The target is a DUF4248 domain-containing protein from Bacteroidales. The site combines one face of its N-terminal helix and the following loop with a mid-chain loop and the C-terminal tail.

Target sequence: MRKQSKVFIKKTFYYMNEPNFRIRPYSKRELAKLYFPDTNNEESAIANLRNLMKHNPDLITELKKAYYKPHNKTFTPKQTGIIVQYLGEP

Starting design, a 77-residue minibinder: PPPTREERRRVIEILGDIAAGEEPSEQETRDALEFIRKLLRQYRANGGVFVSARRRRLLELAEKYLPRVKRLAKEFQ

A model of the two together, with the target as the first chain:
Amino acid sequence: MRKQSKVFIKKTFYYMNEPNFRIRPYSKRELAKLYFPDTNNEESAIANLRNLMKHNPDLITELKKAYYKPHNKTFTPKQTGIIVQYLGEP
Amino acid sequence: PPPTREERRRVIEILGDIAAGEEPSEQETRDALEFIRKLLRQYRANGGVFVSARRRRLLELAEKYLPRVKRLAKEFQ
Repeated sequence: MRKQSKVFIKKTFYYMNEPNFRIRPYSKRELAKLYFPDTNNEESAIANLRNLMKHNPDLITELKKAYYKPHNKTFTPKQTGIIVQYLGEP
Repeated sequence: PPPTREERRRVIEILGDIAAGEEPSEQETRDALEFIRKLLRQYRANGGVFVSARRRRLLELAEKYLPRVKRLAKEFQ
């Protein structure tokens, strides 16, 4: 009883570490949904991500060095890595 | 700085141990509370919007298994 119940309870918690975020290309829509999954409207999720990034001026500077333009619809793997460095993994 | 993957993994382990009926050490309690402070600071800085479902769920579980978290969360309202 105690041994099996303890293993089951801990297994439930260990699943919270999955899935691991991978550095790869992401669309703005895709990354915004990962960061703001409870925001149903895609445009609102993208706006939330933009506002979060604006609060990190160094992040914006580094993205520009990595050739980011605000009208781009995707982030390269390098740009995604920069975002995660400043915002943490989703 | 944002919470690291290793910090998250450690707190999940601590909370899982408590949920399984184990008593946390004093150091484990301090570590978990400091991690929760990082989450609450981020939550407040984002206008009361969680940055990921995982972070929201961790706060919910922490409130359930570490009673001091509820008191800490009131400080950030």

In the starting model, binder helices 1 and 3 cover target F13 and M16, with salt bridges to target K6, K10, D38 and E89 around them. However plausible they look, the structures and binding effects here are all computed, not measured. Each mutant is made from, and compared with, the best design so far, which I call the working design.

## Mutant 1: Q42N

Q42N shortens a binder glutamine in helix 2 that only grazes target L87. The modeled complex suggests that this loosens binding. No reliable pose emerges, and such a light contact does little to explain the loss.

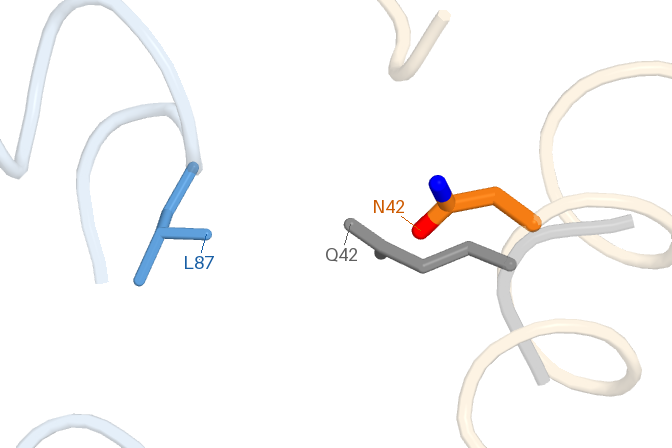
Q42N near target L87, with the mutant laid onto the earlier design's pose (old side chain gray, new one orange, target residues blue). Throughout, dashed lines are the polar contacts of just the one model drawn; some don't hold up in repeat predictions, and the text doesn't count them.

## Mutant 2: P1M

P1M replaces the binder's first residue, which has no lasting contact with the target. Against the working design, this mutant loses on predicted affinity. Its placement is uncertain, and the contacts offer no reason why.

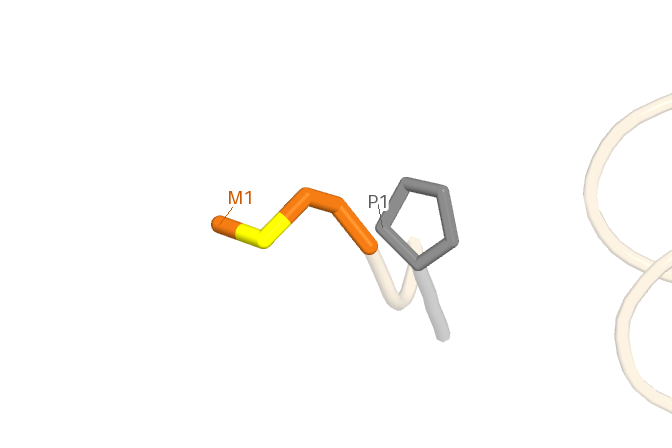
P1M, with no target residue near enough to draw.

## Mutant 3: L15F/S52W

Binder L15, in helix 1, rests on target F13, while loop residue S52 shares a backbone hydrogen bond with target Y35 and touches P90. With L15F/S52W in place, predicted binding falls. The binder finds no convincing pose. Either aromatic ring could crowd its surroundings, but their effects cannot be separated.

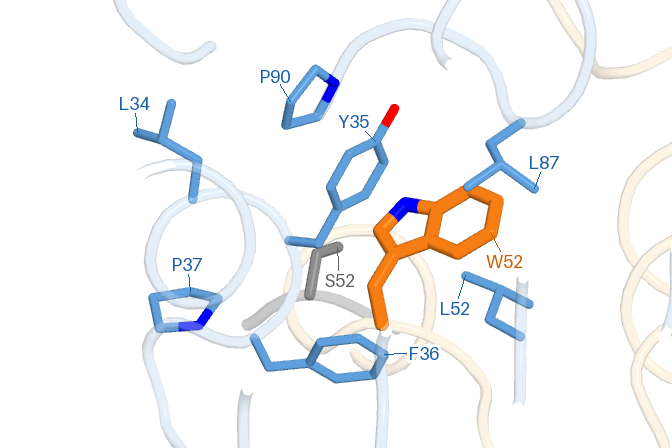
S52W among target residues including Y35, F36, P37 and P90.

## Mutant 4: A19F/R56N

Binder A19, in helix 1, sits against target F13, and R56, in helix 3, forms a salt bridge with target D38. Binding after A19F/R56N is predicted to be much weaker, with no dependable pose. Extra bulk beside F13, the missing positive charge, or both could be responsible.

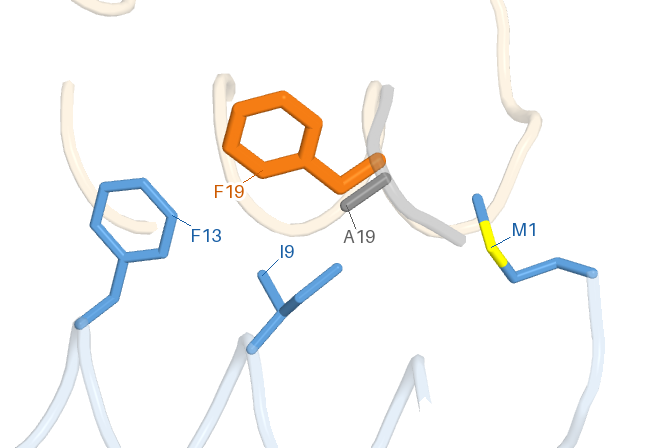
A19F with target M1, I9 and F13.

## Mutant 5: L58F

Binder L58, in helix 3, lies against target M16. For L58F, the computed strength of binding shrinks sharply. There is no trustworthy pose to inspect, but since both side chains are hydrophobic, shape is the likely problem: a rigid ring may not fit where leucine does.

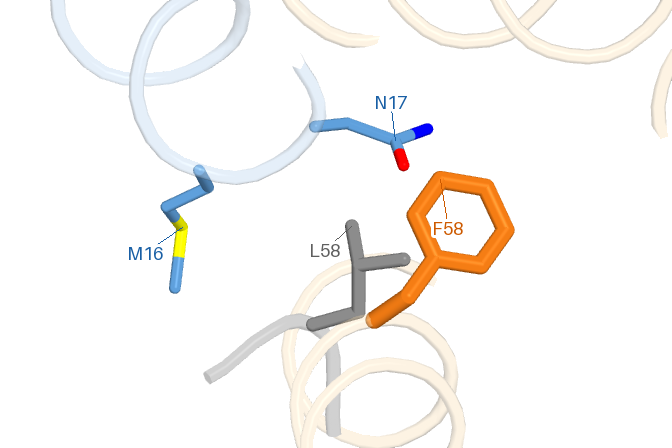
L58F beside target M16 and N17.

## Mutant 6: R5H/R55H

Binder R5, in helix 1, touches target N20 and pairs with E89, whose backbone also accepts a hydrogen bond from binder R55 in helix 3. Under R5H/R55H, interaction with the target is expected to be disfavored. The pose is unresolved. Histidine is shorter than arginine and mostly neutral, so either replacement could weaken the hold on the target's acidic tail.

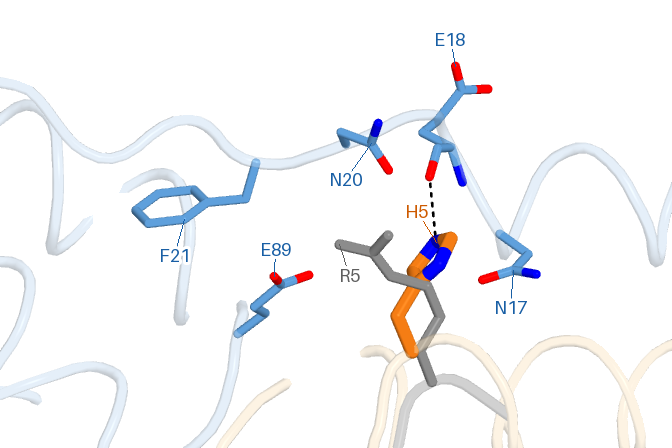
R5H with target N17, E18, N20, F21 and E89.

## Mutant 7: V51P

Binder V51, in the loop before helix 3, contacts target Y35, F36 and L52. The modeled complex suggests that V51P tightens binding greatly, and it becomes the working design.

Of those partners, proline keeps only F36. Binder V49 also leaves F36, S52 loses its backbone bond to target Y35, and R5 loses its salt bridge to target E89. Meanwhile, binder P2, T4 and R5 gain packing against target Q85, E89 and E18, respectively. Proline restricts the backbone, so a plausible reading is that a stiffer loop seats the whole binder differently.

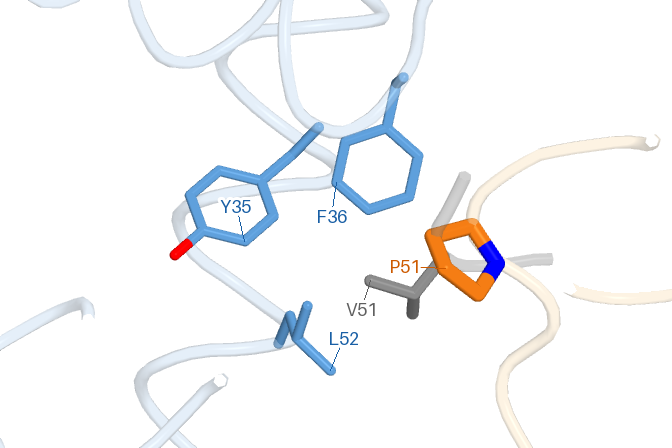
V51P beside target Y35, F36 and L52.

## Mutant 8: V11L/Q42N

Binder V11, in helix 1, makes no consistent target contact, and Q42 now hydrogen bonds to the backbone of target L87. Against the working design, V11L/Q42N wins on predicted affinity, and both replacements carry forward.

Binder L11 stays off the interface, N42 bonds to the backbone of target Y86, and binder N46 gains packing against target L87 and a hydrogen bond to its backbone. Q42N alone is unfavorable in the starting design, so either the shorter amide suits the pose that follows V51P, or L11 helps from within the binder.

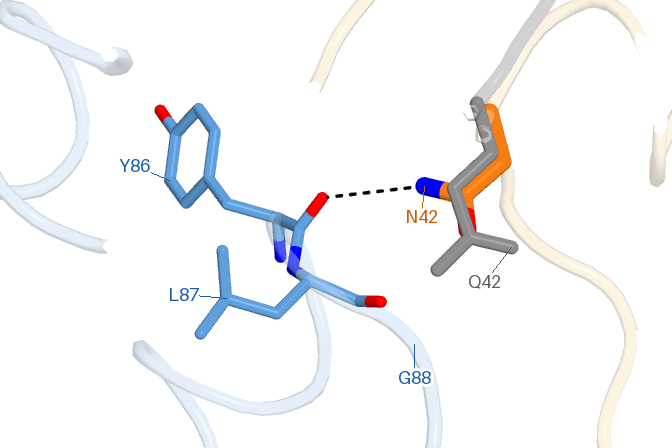
Q42N with target Y86, L87 and G88.

## Mutant 9: S52R

Binder S52, next to the new proline, now leans on target P37. With S52R in place, predicted binding falls steeply, and no clear pose remains. Together with the earlier tryptophan mutant, this suggests that the loop has little room for a large side chain here, even with acidic target D38 nearby.

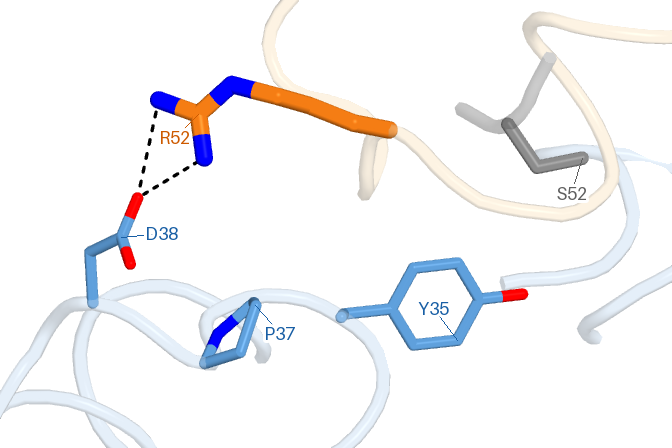
S52R with target Y35, P37 and D38.

## Mutant 10: F50A

Binder F50 lies in the same loop and has no persistent target partner. Binding after F50A is predicted to be stronger, so it joins the working design.

Alanine has no steady partner either, and binder N46 loses its contacts with target L87, so the contacts do not explain the gain. Removing the ring may let the loop settle more comfortably.

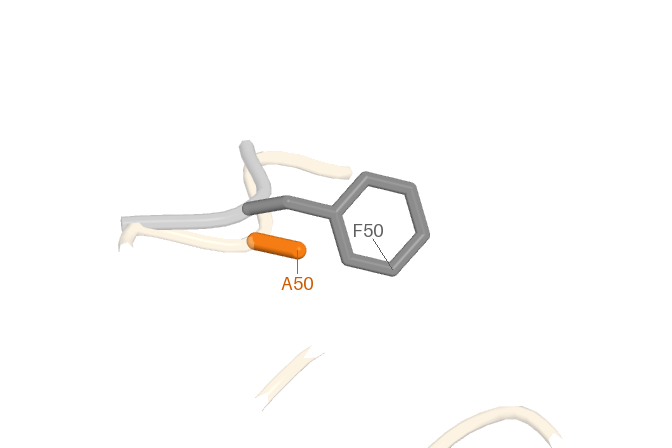
F50A, with no target residue within drawing range.

## Mutant 11: R5K/G16Q

Binder R5 now packs against target E18 and F21, forms a salt bridge with E18, and hydrogen bonds with P19, E89 and P90. Binder G16, further along helix 1, skims target I9, K10 and F13. For R5K/G16Q, the expected strength of binding shrinks drastically.

The model cannot place this mutant reliably. Lysine keeps the charge but lacks arginine's branched array of hydrogen bond donors, while glutamine may crowd the target helix. Either could account for the loss.

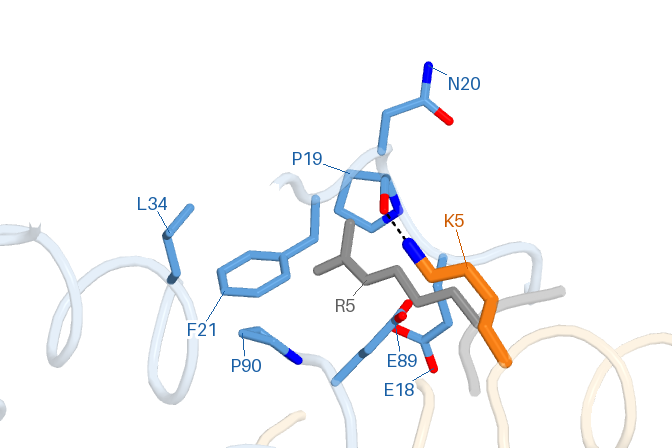
R5K among target residues including E18, P19, F21, E89 and P90.

## Mutant 12: R9L

Binder R9, in helix 1, lies against target N17 and hydrogen bonds to N20 and the backbone of E18. Under R9L, the interaction is predicted to be strongly disfavored.

Leucine merely packs against target E18. Binder R5 shifts its bonding from the backbone of target P90 to that of E18, and binder T4 leaves target E89. This polar loop probably needs hydrogen bond donors, which a leucine side chain cannot supply.

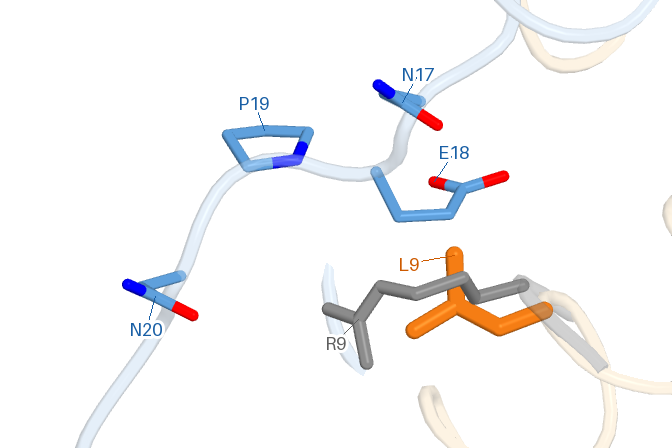
R9L with target N17, E18, P19 and N20.

## Mutant 13: P2F/G16M

Binder P2, in the N-terminal loop, nestles against target Q85, L87 and G88, while G16 lightly brushes the target's first helix. The modeled complex suggests that P2F/G16M loosens binding considerably.

Phenylalanine keeps target L87 and G88 but not Q85, and methionine packs against target I9 and K10. Binder R55 gains a bond to the L87 backbone, but binder R9 loses its hydrogen bonds and T4 its contact with target E89. Bulk at either position may push helix 1 out of place.

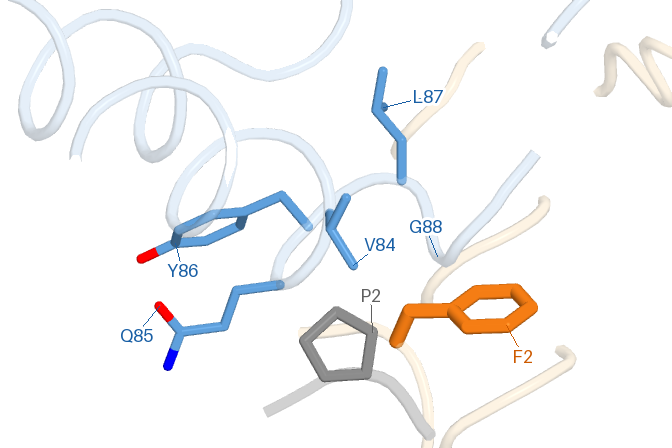
P2F beside target V84 through G88.

## Mutant 14: L15V

Binder L15 is part of the hydrophobic cover over target F13. Against the working design, L15V loses on computed affinity.

Valine no longer reaches F13 and only grazes target I9. The salt bridges rearrange too: binder D17 moves from target K10 to K6, and binder E13 picks up K10. Leucine's reach and shape probably suit this spot, which is also consistent with the phenylalanine double mutant.

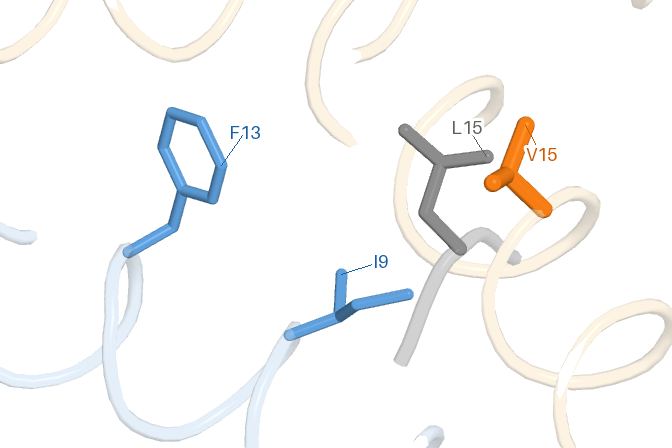
L15V with target I9 and F13.

## Mutant 15: R8Y

Binder R8, in helix 1, forms a salt bridge with target E18 and hydrogen bonds to the backbone of E89 and P90. With R8Y in place, predicted binding falls a long way. No credible pose results, likely because neutral tyrosine cannot tie the target's acidic loop to its tail as arginine does.

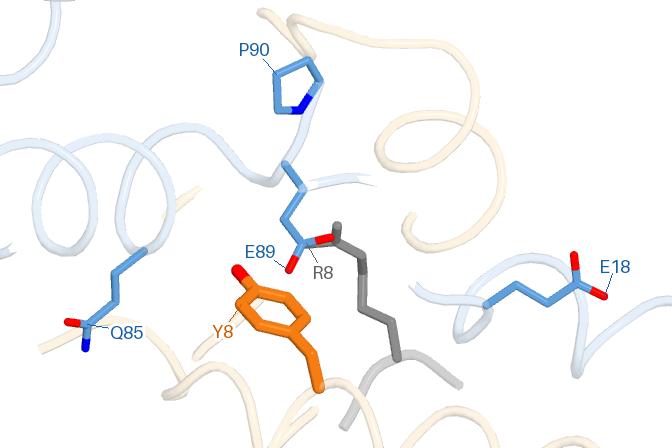
R8Y with target E18, Q85, E89 and P90.

## Mutant 16: R5F/R55V

Binder R5 holds its polar network around target E18, whereas binder R55 now makes only glancing contact with target E18, E89 and P90. Binding after R5F/R55V is expected to be far weaker.

Phenylalanine lies against target I23, V84 and E89, valine touches target G88, and binder P2 slides from target L87 and G88 toward Y86. The new packing probably cannot repay the lost R5 network, although R55V may share the blame.

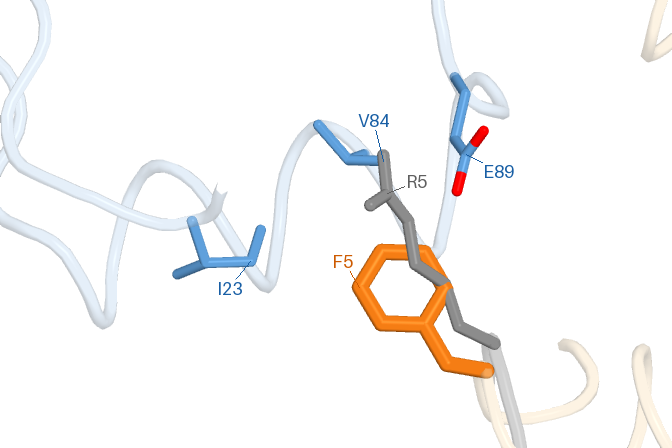
R5F with target I23, V84 and E89, with the old binder laid onto the new pose.

## Mutant 17: D17E

Binder D17, in helix 1, forms a salt bridge with target K10. For D17E, the predicted strength of binding shrinks. Glutamate scarcely meets K10, and binder I12 loses contact with target Y14. The charge is unchanged, so the extra methylene probably puts the carboxylate out of position.

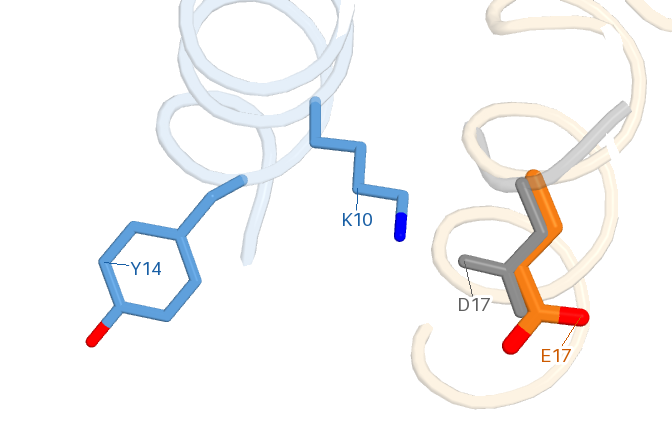
D17E with target K10 and Y14.

## What the target wants

The best design overall is V11L/Q42N/F50A/V51P, which is predicted to bind far better than the start and has a confidently modeled interface.

Final sequence: PPPTREERRRLIEILGDIAAGEEPSEQETRDALEFIRKLLRNYRANGGVAPSARRRRLLELAEKYLPRVKRLAKEFQ

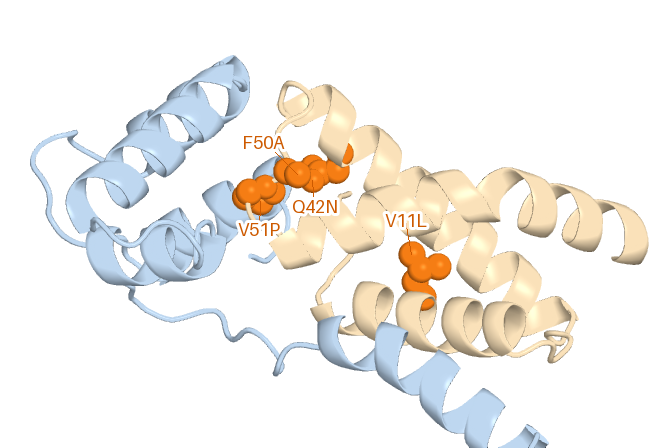
The final complex, with the target pale blue, the binder pale orange and the side chains that differ from the start as orange spheres.

The predictions favor arginine at binder positions 5, 8 and 9, donating hydrogen bonds to the target's E18 loop and, for R5 and R8, its tail. Single replacements support this at 8 and 9, while the evidence at 5 comes from double mutants. Near target K10, they favor acidic binder residues, D17 and E22, with aspartate preferred to glutamate at 17.

Over target F13 and M16, the favored surface is closely fitted and aliphatic, made of binder I12, L15, A19, L58 and L61. In the binder loop facing target F36 and P37, the predictions favor alanine at 50, proline at 51 and a small serine at 52. Binder L11 and N42 are supported only as a pair, with that proline present.

They argue against trading the helix 1 arginines for hydrophobic side chains, shortening L15, or enlarging binder positions 52 and 58. Added bulk at binder positions 2, 16 and 19 also looks risky, though none is tested alone.